# Mutating a nanobody against 7,8-dihydroneopterin aldolase

The target was 7,8-dihydroneopterin aldolase from Alphaproteobacteria.

Target sequence: MKQKIFIENFKTFASIGVYEHEKKDKQEIIINLEIILKKNKNLILDKLNNVSDYGQFRKIILNVIDFTHYNLLETLCDEIVKKIIKIDSVKKVKIKITKPKAFKDCEVSVQFSNN

Starting nanobody, numbered sequentially along the chain: QVQLVESGGGLVQAGDSLRLSCAASGRTFSDYAMGWFRQALGKEREFVAVITRLGLNTYYTDSVKGRFTISRDNAKNTVYLQMNSLKPEDTAVYYCARLLYIGVNPSDFAKNVDYWGQGTQVTVSS

A model of the two together, with the target as the first chain:
Amino acid sequence: MKQKIFIENFKTFASIGVYEHEKKDKQEIIINLEIILKKNKNLILDKLNNVSDYGQFRKIILNVIDFTHYNLLETLCDEIVKKIIKIDSVKKVKIKITKPKAFKDCEVSVQFSNN
Amino acid sequence: QVQLVESGGGLVQAGDSLRLSCAASGRTFSDYAMGWFRQALGKEREFVAVITRLGLNTYYTDSVKGRFTISRDNAKNTVYLQMNSLKPEDTAVYYCARLLYIGVNPSDFAKNVDYWGQGTQVTVSS
């Protein structure tokens, strides 16, 4: 049975976008992350070393966000996925990043996975 | 709007220590990296130290490594610079800064600042 970890509706601020006003201030983004873990035989023992630290994924996301300005959501998605898939316990990663204030009448999202 | 107010500067002798504080007003302090920069008389403003939003990573210019420590307390909206073993060449106006992002090249860190403090004078006599 596959184990999945979800980080849902992670709201933060990022320097992202191609327009000049987007380069001079951060904007709100919403991150949804789905991680499929490799099989772990030791889940029955209820020990921390048998379960991935959920906080590490949040820390990776924030470190990638703070590294530079991103022109495209696709680039930010790609950089986050690249960092997370390097973790030995991680089998598959799916990320969706939303700009909730991209337009008055709709939100814009990009989804990326390591299929 | 954001205001950054530095304190803790002064006149000291070589070998002394000082601790600078920077109080940030406004919301979202914990969403930003923070830094200390300095400007000596007749010189350009230079990077001293930067700390990430969670406090997990710190960066220092080479001349202060091992002597200065940047830290932050997000509950108090405050960033600190502990300056030990001060030298006359550390004499400068020290500025607190908020960064949009950190970047790769330390020579460009100042370009990524969106708000500067007013500065506090540090003078180290021989």

Every structure and outcome below reflects a computer prediction of the interface, and none was measured in a laboratory.

## L54D and G103S

For binding to the target, L54D with G103S was predicted to be harmful. In the parent (the best design so far), L54 of CDR2 lay against target L62, and G103 of CDR3 made a backbone hydrogen bond with target F67. The mutant could not be placed with confidence, so its contacts were unknown. Aspartate may have been a poor neighbour for leucine, or serine may have disturbed the backbone bond. Neither mutation was kept.

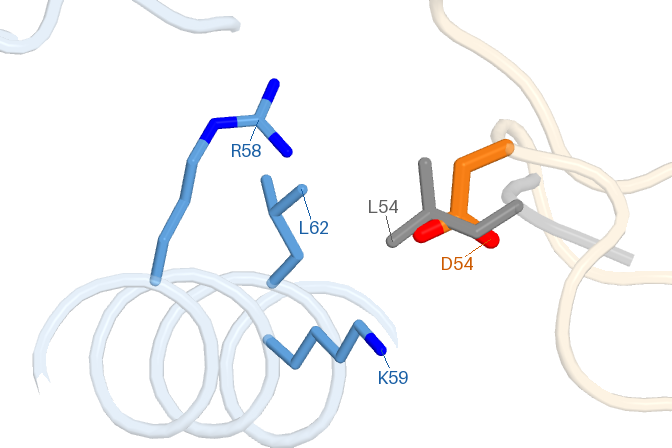
L54D is shown with target R58, K59 and L62, with the old side chain gray, the new one orange and target residues blue. Throughout, dashed lines are the polar contacts of just the one model drawn; a bond that most other predictions lack is treated as absent in the text.

## D31Y and Y101F

When the D31Y and Y101F mutant was examined, the result was a gain in predicted binding over the parent. In CDR1, Y31 preserved the aspartate's contact with target F13 and its backbone hydrogen bond to target K26. In CDR3, F101 still touched target T68 and H69 and also reached F67. Each mutation thus set an aromatic ring against a target phenylalanine, which plausibly improved nonpolar packing, although their contributions could not be separated. Both were carried forward.

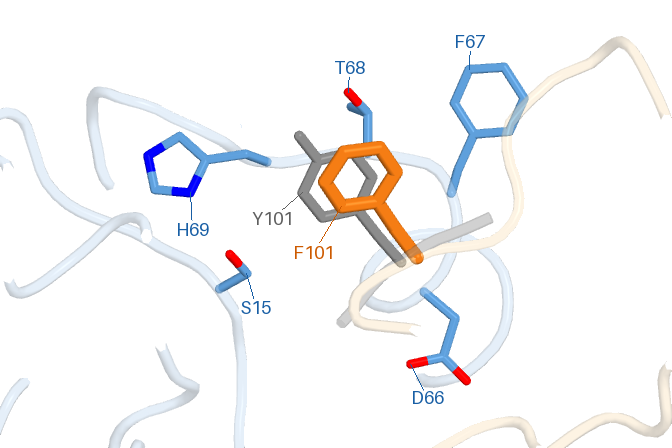
Y101F is shown with target S15, D66, F67, T68 and H69.

## Y31L and V104G

With Y31L and V104G, the nanobody was predicted to be a poorer binder than the parent. L31 had the same partners as the tyrosine, but G104 only grazed target F67, against which valine had rested. Elsewhere, binder Y32 and R98 lost their hydrogen bond and salt bridge, respectively, to target D25, and binder L100 left target K24. Smaller side chains may have let the loops shift. The parent was retained.

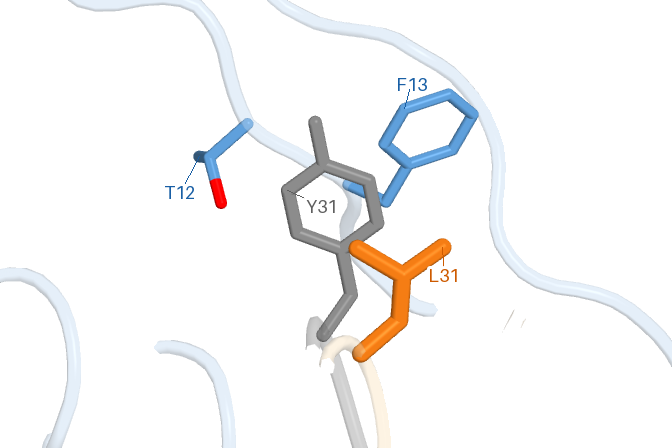
Y31L is shown beside target T12 and F13.

## R53S and L100F

The combination of R53S and L100F was very harmful to modelled binding. In the parent, R53 of CDR2 hydrogen-bonded to target T12 and the backbone of F13, lay against L62 and formed a salt bridge with D66. L100 of CDR3 touched target K24 and D25. No reliable complex emerged for the mutant. Serine, short and uncharged, probably could not replace the arginine's network, although the larger ring at position 100 may also have mattered. Both mutations were discarded.

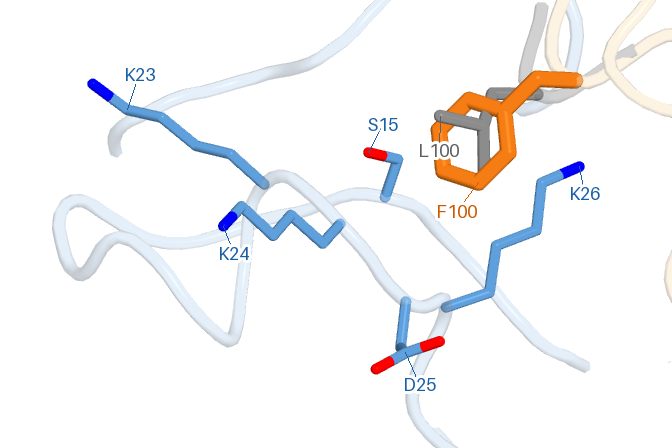
L100F is shown with target S15 and K23 through K26.

## Y31L and G103S

For the Y31L and G103S mutant, computed binding showed a large loss relative to the parent. Binder Y31 had rested on target F13, and binder G103 had paired with the backbone of target F67, but the mutant's position on the target was uncertain. Each mutation had already appeared in an unfavourable pair, consistent with a preference for tyrosine at 31 and glycine at 103 without proving either. The parent stood.

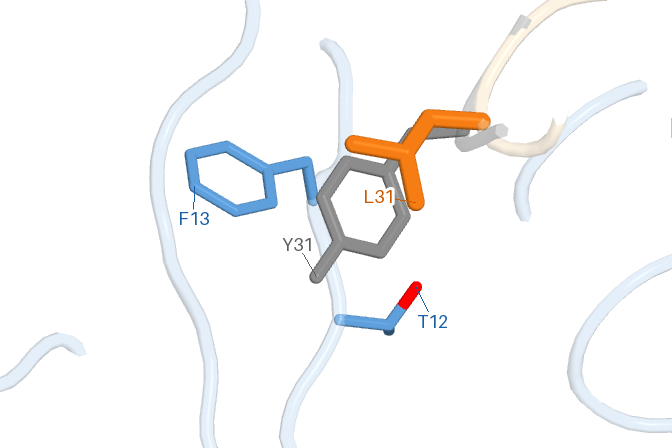
Y31L is shown near target T12 and F13.

## Y32R and F101K

Carrying Y32R and F101K, the nanobody was expected to bind far more poorly than the parent. Y32 of CDR1 had lain along target K26 and hydrogen-bonded to its backbone and to D25, while binder F101 had covered target F67, T68 and H69. The prediction offered no dependable arrangement for the mutant. Arginine may have been repelled by target K26, and lysine may have suited the surface around F67 poorly. Neither was adopted.

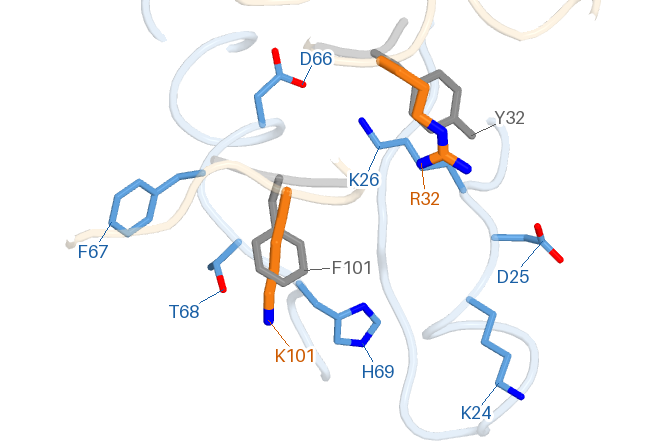
F101K and Y32R are shown with target K24 through K26 and D66 through H69.

## Y31W and R53K

For predicted binding, Y31W with R53K was severely harmful. The mutant had no convincing placement from which to read contacts. Lysine retained the charge of binder R53 but lacked its branched guanidinium group, so it may have been unable to engage target T12, F13 and D66 together. Alternatively, tryptophan may have been too bulky beside target F13. The parent was unchanged.

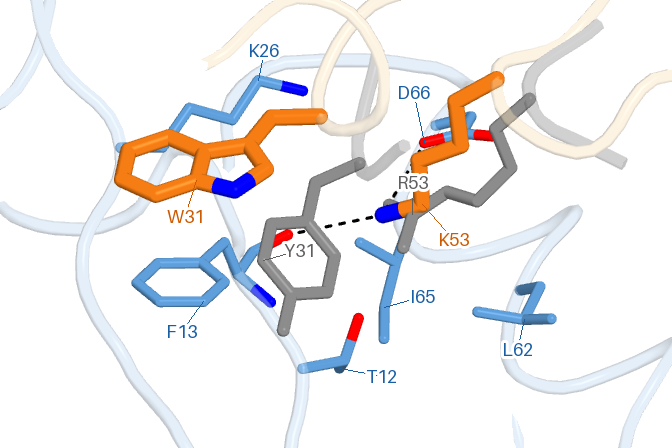
R53K and Y31W are shown with target T12, F13, K26, L62, I65 and D66.

## I102L and V104A

Examination of the I102L and V104A mutant showed a predicted gain in binding over the parent. In CDR3, L102 kept the backbone hydrogen bond with target D66, and A104 stayed against target F67. These unchanged contacts did not explain the gain. They did suggest that a methyl group at 104 sufficed to maintain the packing that glycine had largely lost. Both mutations entered the parent.

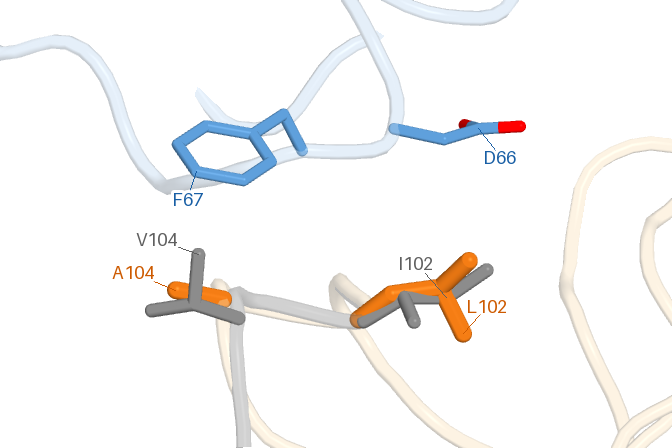
I102L and V104A are shown with target D66 and F67.

## Y31W and L102Y

Y31W and L102Y gave what was predicted to be a much poorer binder than the parent. The model could not settle the mutant on the target. Binder L102 had held target D66 through its backbone, an arrangement that a large ring might have distorted. Tryptophan at 31, where tyrosine had met target F13, had now accompanied two large losses, which made it suspect without isolating it. Both mutations were dropped.

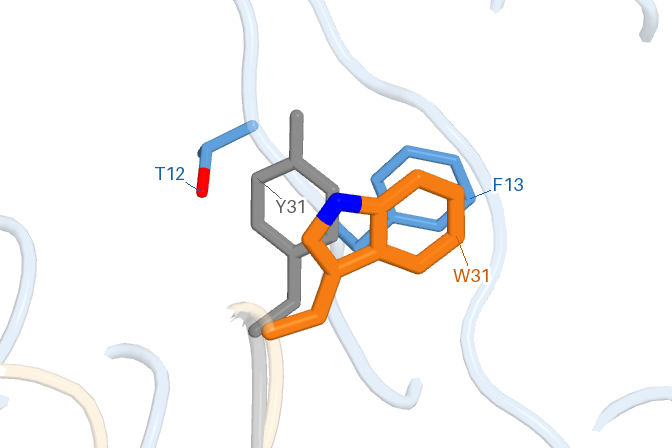
Y31W is shown with target T12 and F13, with the mutant laid onto the parent's pose.

## N57D and F101L

For binding to the target, N57D with F101L was computed to be beneficial. N57 of CDR2 had only brushed target N63, whereas D57 formed a salt bridge with target K59. Binder L101 kept target T68 and H69 but gave up F67, and binder L100 gained contact with target K26. The new charge pair may have helped, and an aromatic ring was evidently dispensable at 101. Both mutations were kept.

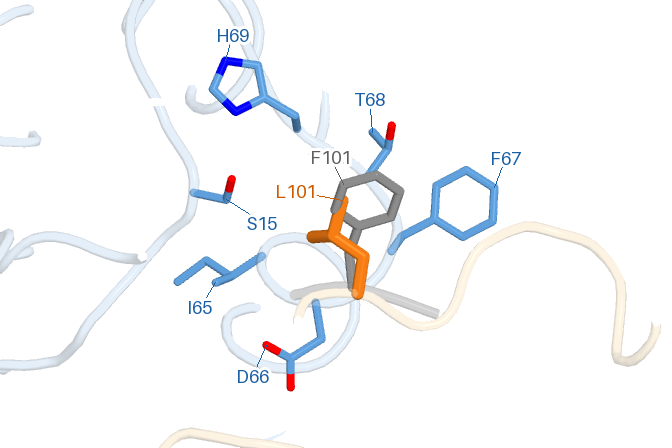
F101L is shown with target S15 and I65 through H69.

## L101I and D114N

For the L101I and D114N mutant, the result was a gain in modelled binding over the parent. I101 touched target F67 and T68, in place of T68 and H69. D114 of CDR3 had sat near the similarly charged target D25, whereas neutral N114 hydrogen-bonded to the backbone of target K24. Relief of repulsion was therefore a plausible contributor. Meanwhile, binder L100 exchanged target K26 for S15, and binder Y32 lost its hydrogen bond to target D25. This mutant became the parent.

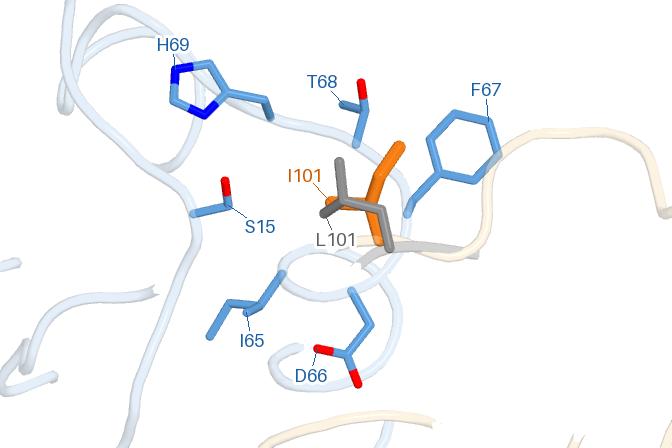
L101I is shown with target S15 and I65 through H69.

## I101R and G103Y

With I101R and G103Y, the nanobody was expected to be a poorer binder than the parent. R101 hydrogen-bonded to target S15 and touched T68 and H69, but left F67. Y103 lay against target F67 without glycine's backbone hydrogen bond. Binder Y32 and N114 also traded their bonds to the target backbone for bonds to D25. The new contacts apparently did not compensate for those lost, and the parent was retained.

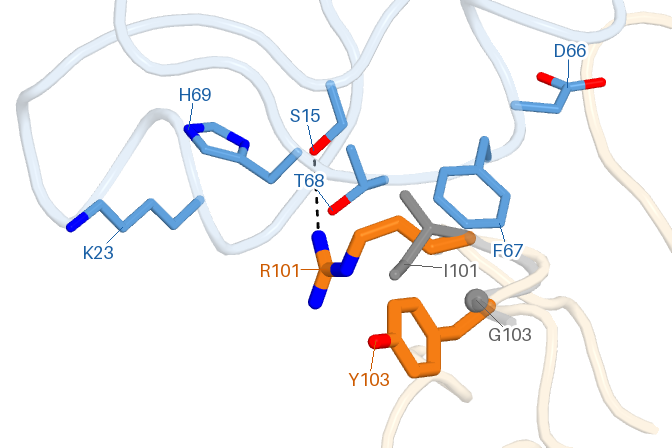
I101R and G103Y are shown with target S15, K23 and D66 through H69.

## Y31D and L100F

Together, Y31D and L100F were very harmful to predicted binding. D31 kept target F13 and the backbone bond to K26, but lacked the contact that Y31 by then made with target T12. Whereas L100 had touched target S15 and D25, F100 also reached K23, K24 and K26. The contacts did not readily explain so large a loss, although the ring may have fitted this charged stretch poorly. Broader contact was no guarantee of improvement, and neither mutation was kept.

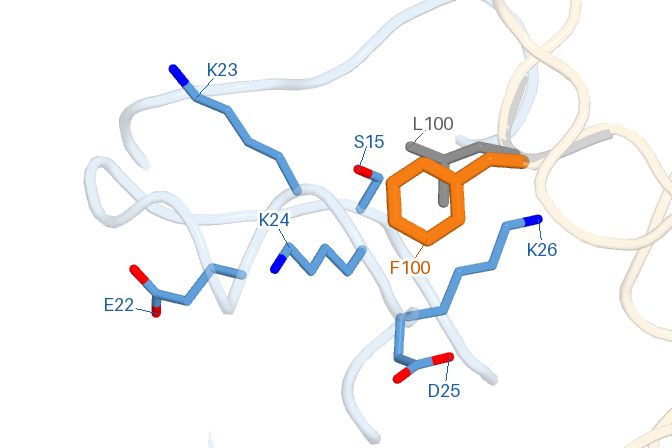
L100F is shown with target S15 and E22 through K26.

## G103A and N114E

The G103A and N114E mutant showed a loss in computed binding relative to the parent. A103 lost the backbone hydrogen bond and scarcely met target F67, from which binder I101 also withdrew. E114 gave up the bond to target K24 and returned a negative charge to the vicinity of target D25. Binder Y32 switched its hydrogen bond from the backbone of target K26 to D25. Backbone displacement, repulsion or both could have been responsible. The parent stood.

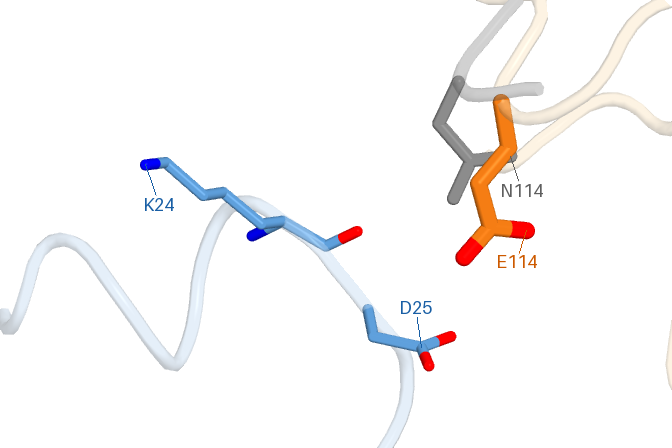
N114E is shown with target K24 and D25.

## Y31R and D57R

Y31R and D57R made the nanobody a poorer predicted binder than the parent. R31 kept target F13 and the backbone bond to K26 but lost T12, and binder T28 lost contact with target F13. Binder D57 had only skimmed target K59 in this parent, and R57 merely skimmed target N63, so no salt bridge was broken there. Poorer packing around F13, or added positive charge near the target's lysines, may have been the cause. Both mutations were discarded.

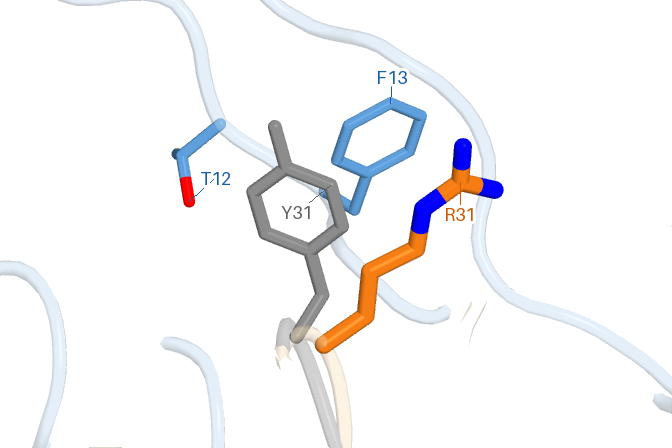
Y31R is shown with target T12 and F13.

## Y32P and L100S

For binding to the target, Y32P with L100S was predicted to be strongly harmful. Binder Y32 had lain on target K26 and bonded to its backbone, and binder L100 had met target S15 and D25. No trustworthy complex was obtained for the mutant. Proline removed the phenolic side chain and may have reshaped CDR1, while serine offered less packing surface than leucine. Neither was carried forward.

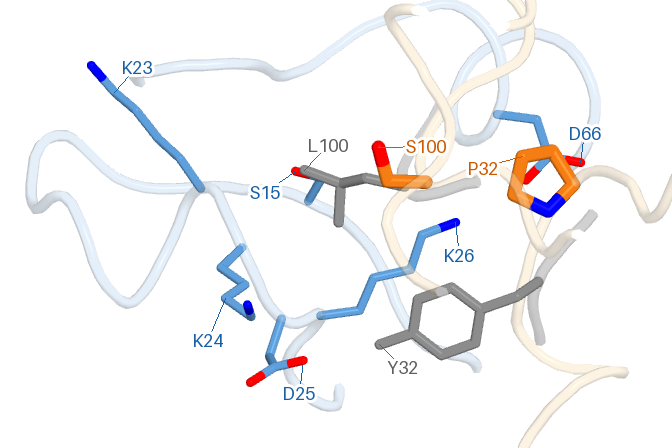
L100S and Y32P are shown with target S15, K23 through K26, and D66.

## The design with D31Y, N57D, Y101I, I102L, V104A and D114N

The best design overall carried these six mutations and was predicted to bind far better than the starting nanobody, with a confidently modelled interface.

Final sequence: QVQLVESGGGLVQAGDSLRLSCAASGRTFSYYAMGWFRQALGKEREFVAVITRLGLDTYYTDSVKGRFTISRDNAKNTVYLQMNSLKPEDTAVYYCARLLILGANPSDFAKNVNYWGQGTQVTVSS

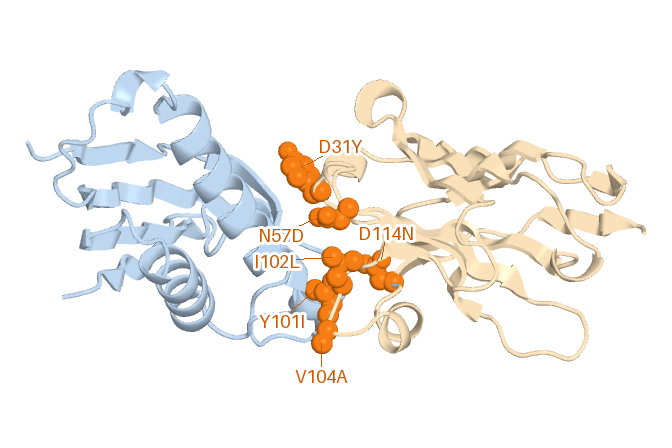
The whole final complex is shown with the target pale blue, the binder pale orange and side chains that differ from the start as orange spheres.

Because mutations came in pairs, the preferences of individual positions remained inferences. In CDR1, the predictions favoured tyrosines at 31 and 32, against target T12, F13 and K26. In CDR2, they favoured arginine at 53, linking target T12, F13 and D66. Binder L54 and L56 supplied packing on target L62 and K59, and aspartate was accommodated at 57, although its salt bridge did not persist.

In CDR3, the favoured design paired R98 with target D25 and placed leucine at 100 and neutral asparagine at 114 along the same charged stretch. Against target D66 through T68, the predictions preferred nonpolar residues at 101 and 102, glycine at 103 and alanine at 104, with backbone hydrogen bonds from 102 and 103. They argued against replacing binder Y31, Y32, R53, L100 or G103, and against positive charge at 57 or 101, negative charge at 54 or 114, a large ring at 102 and glycine at 104.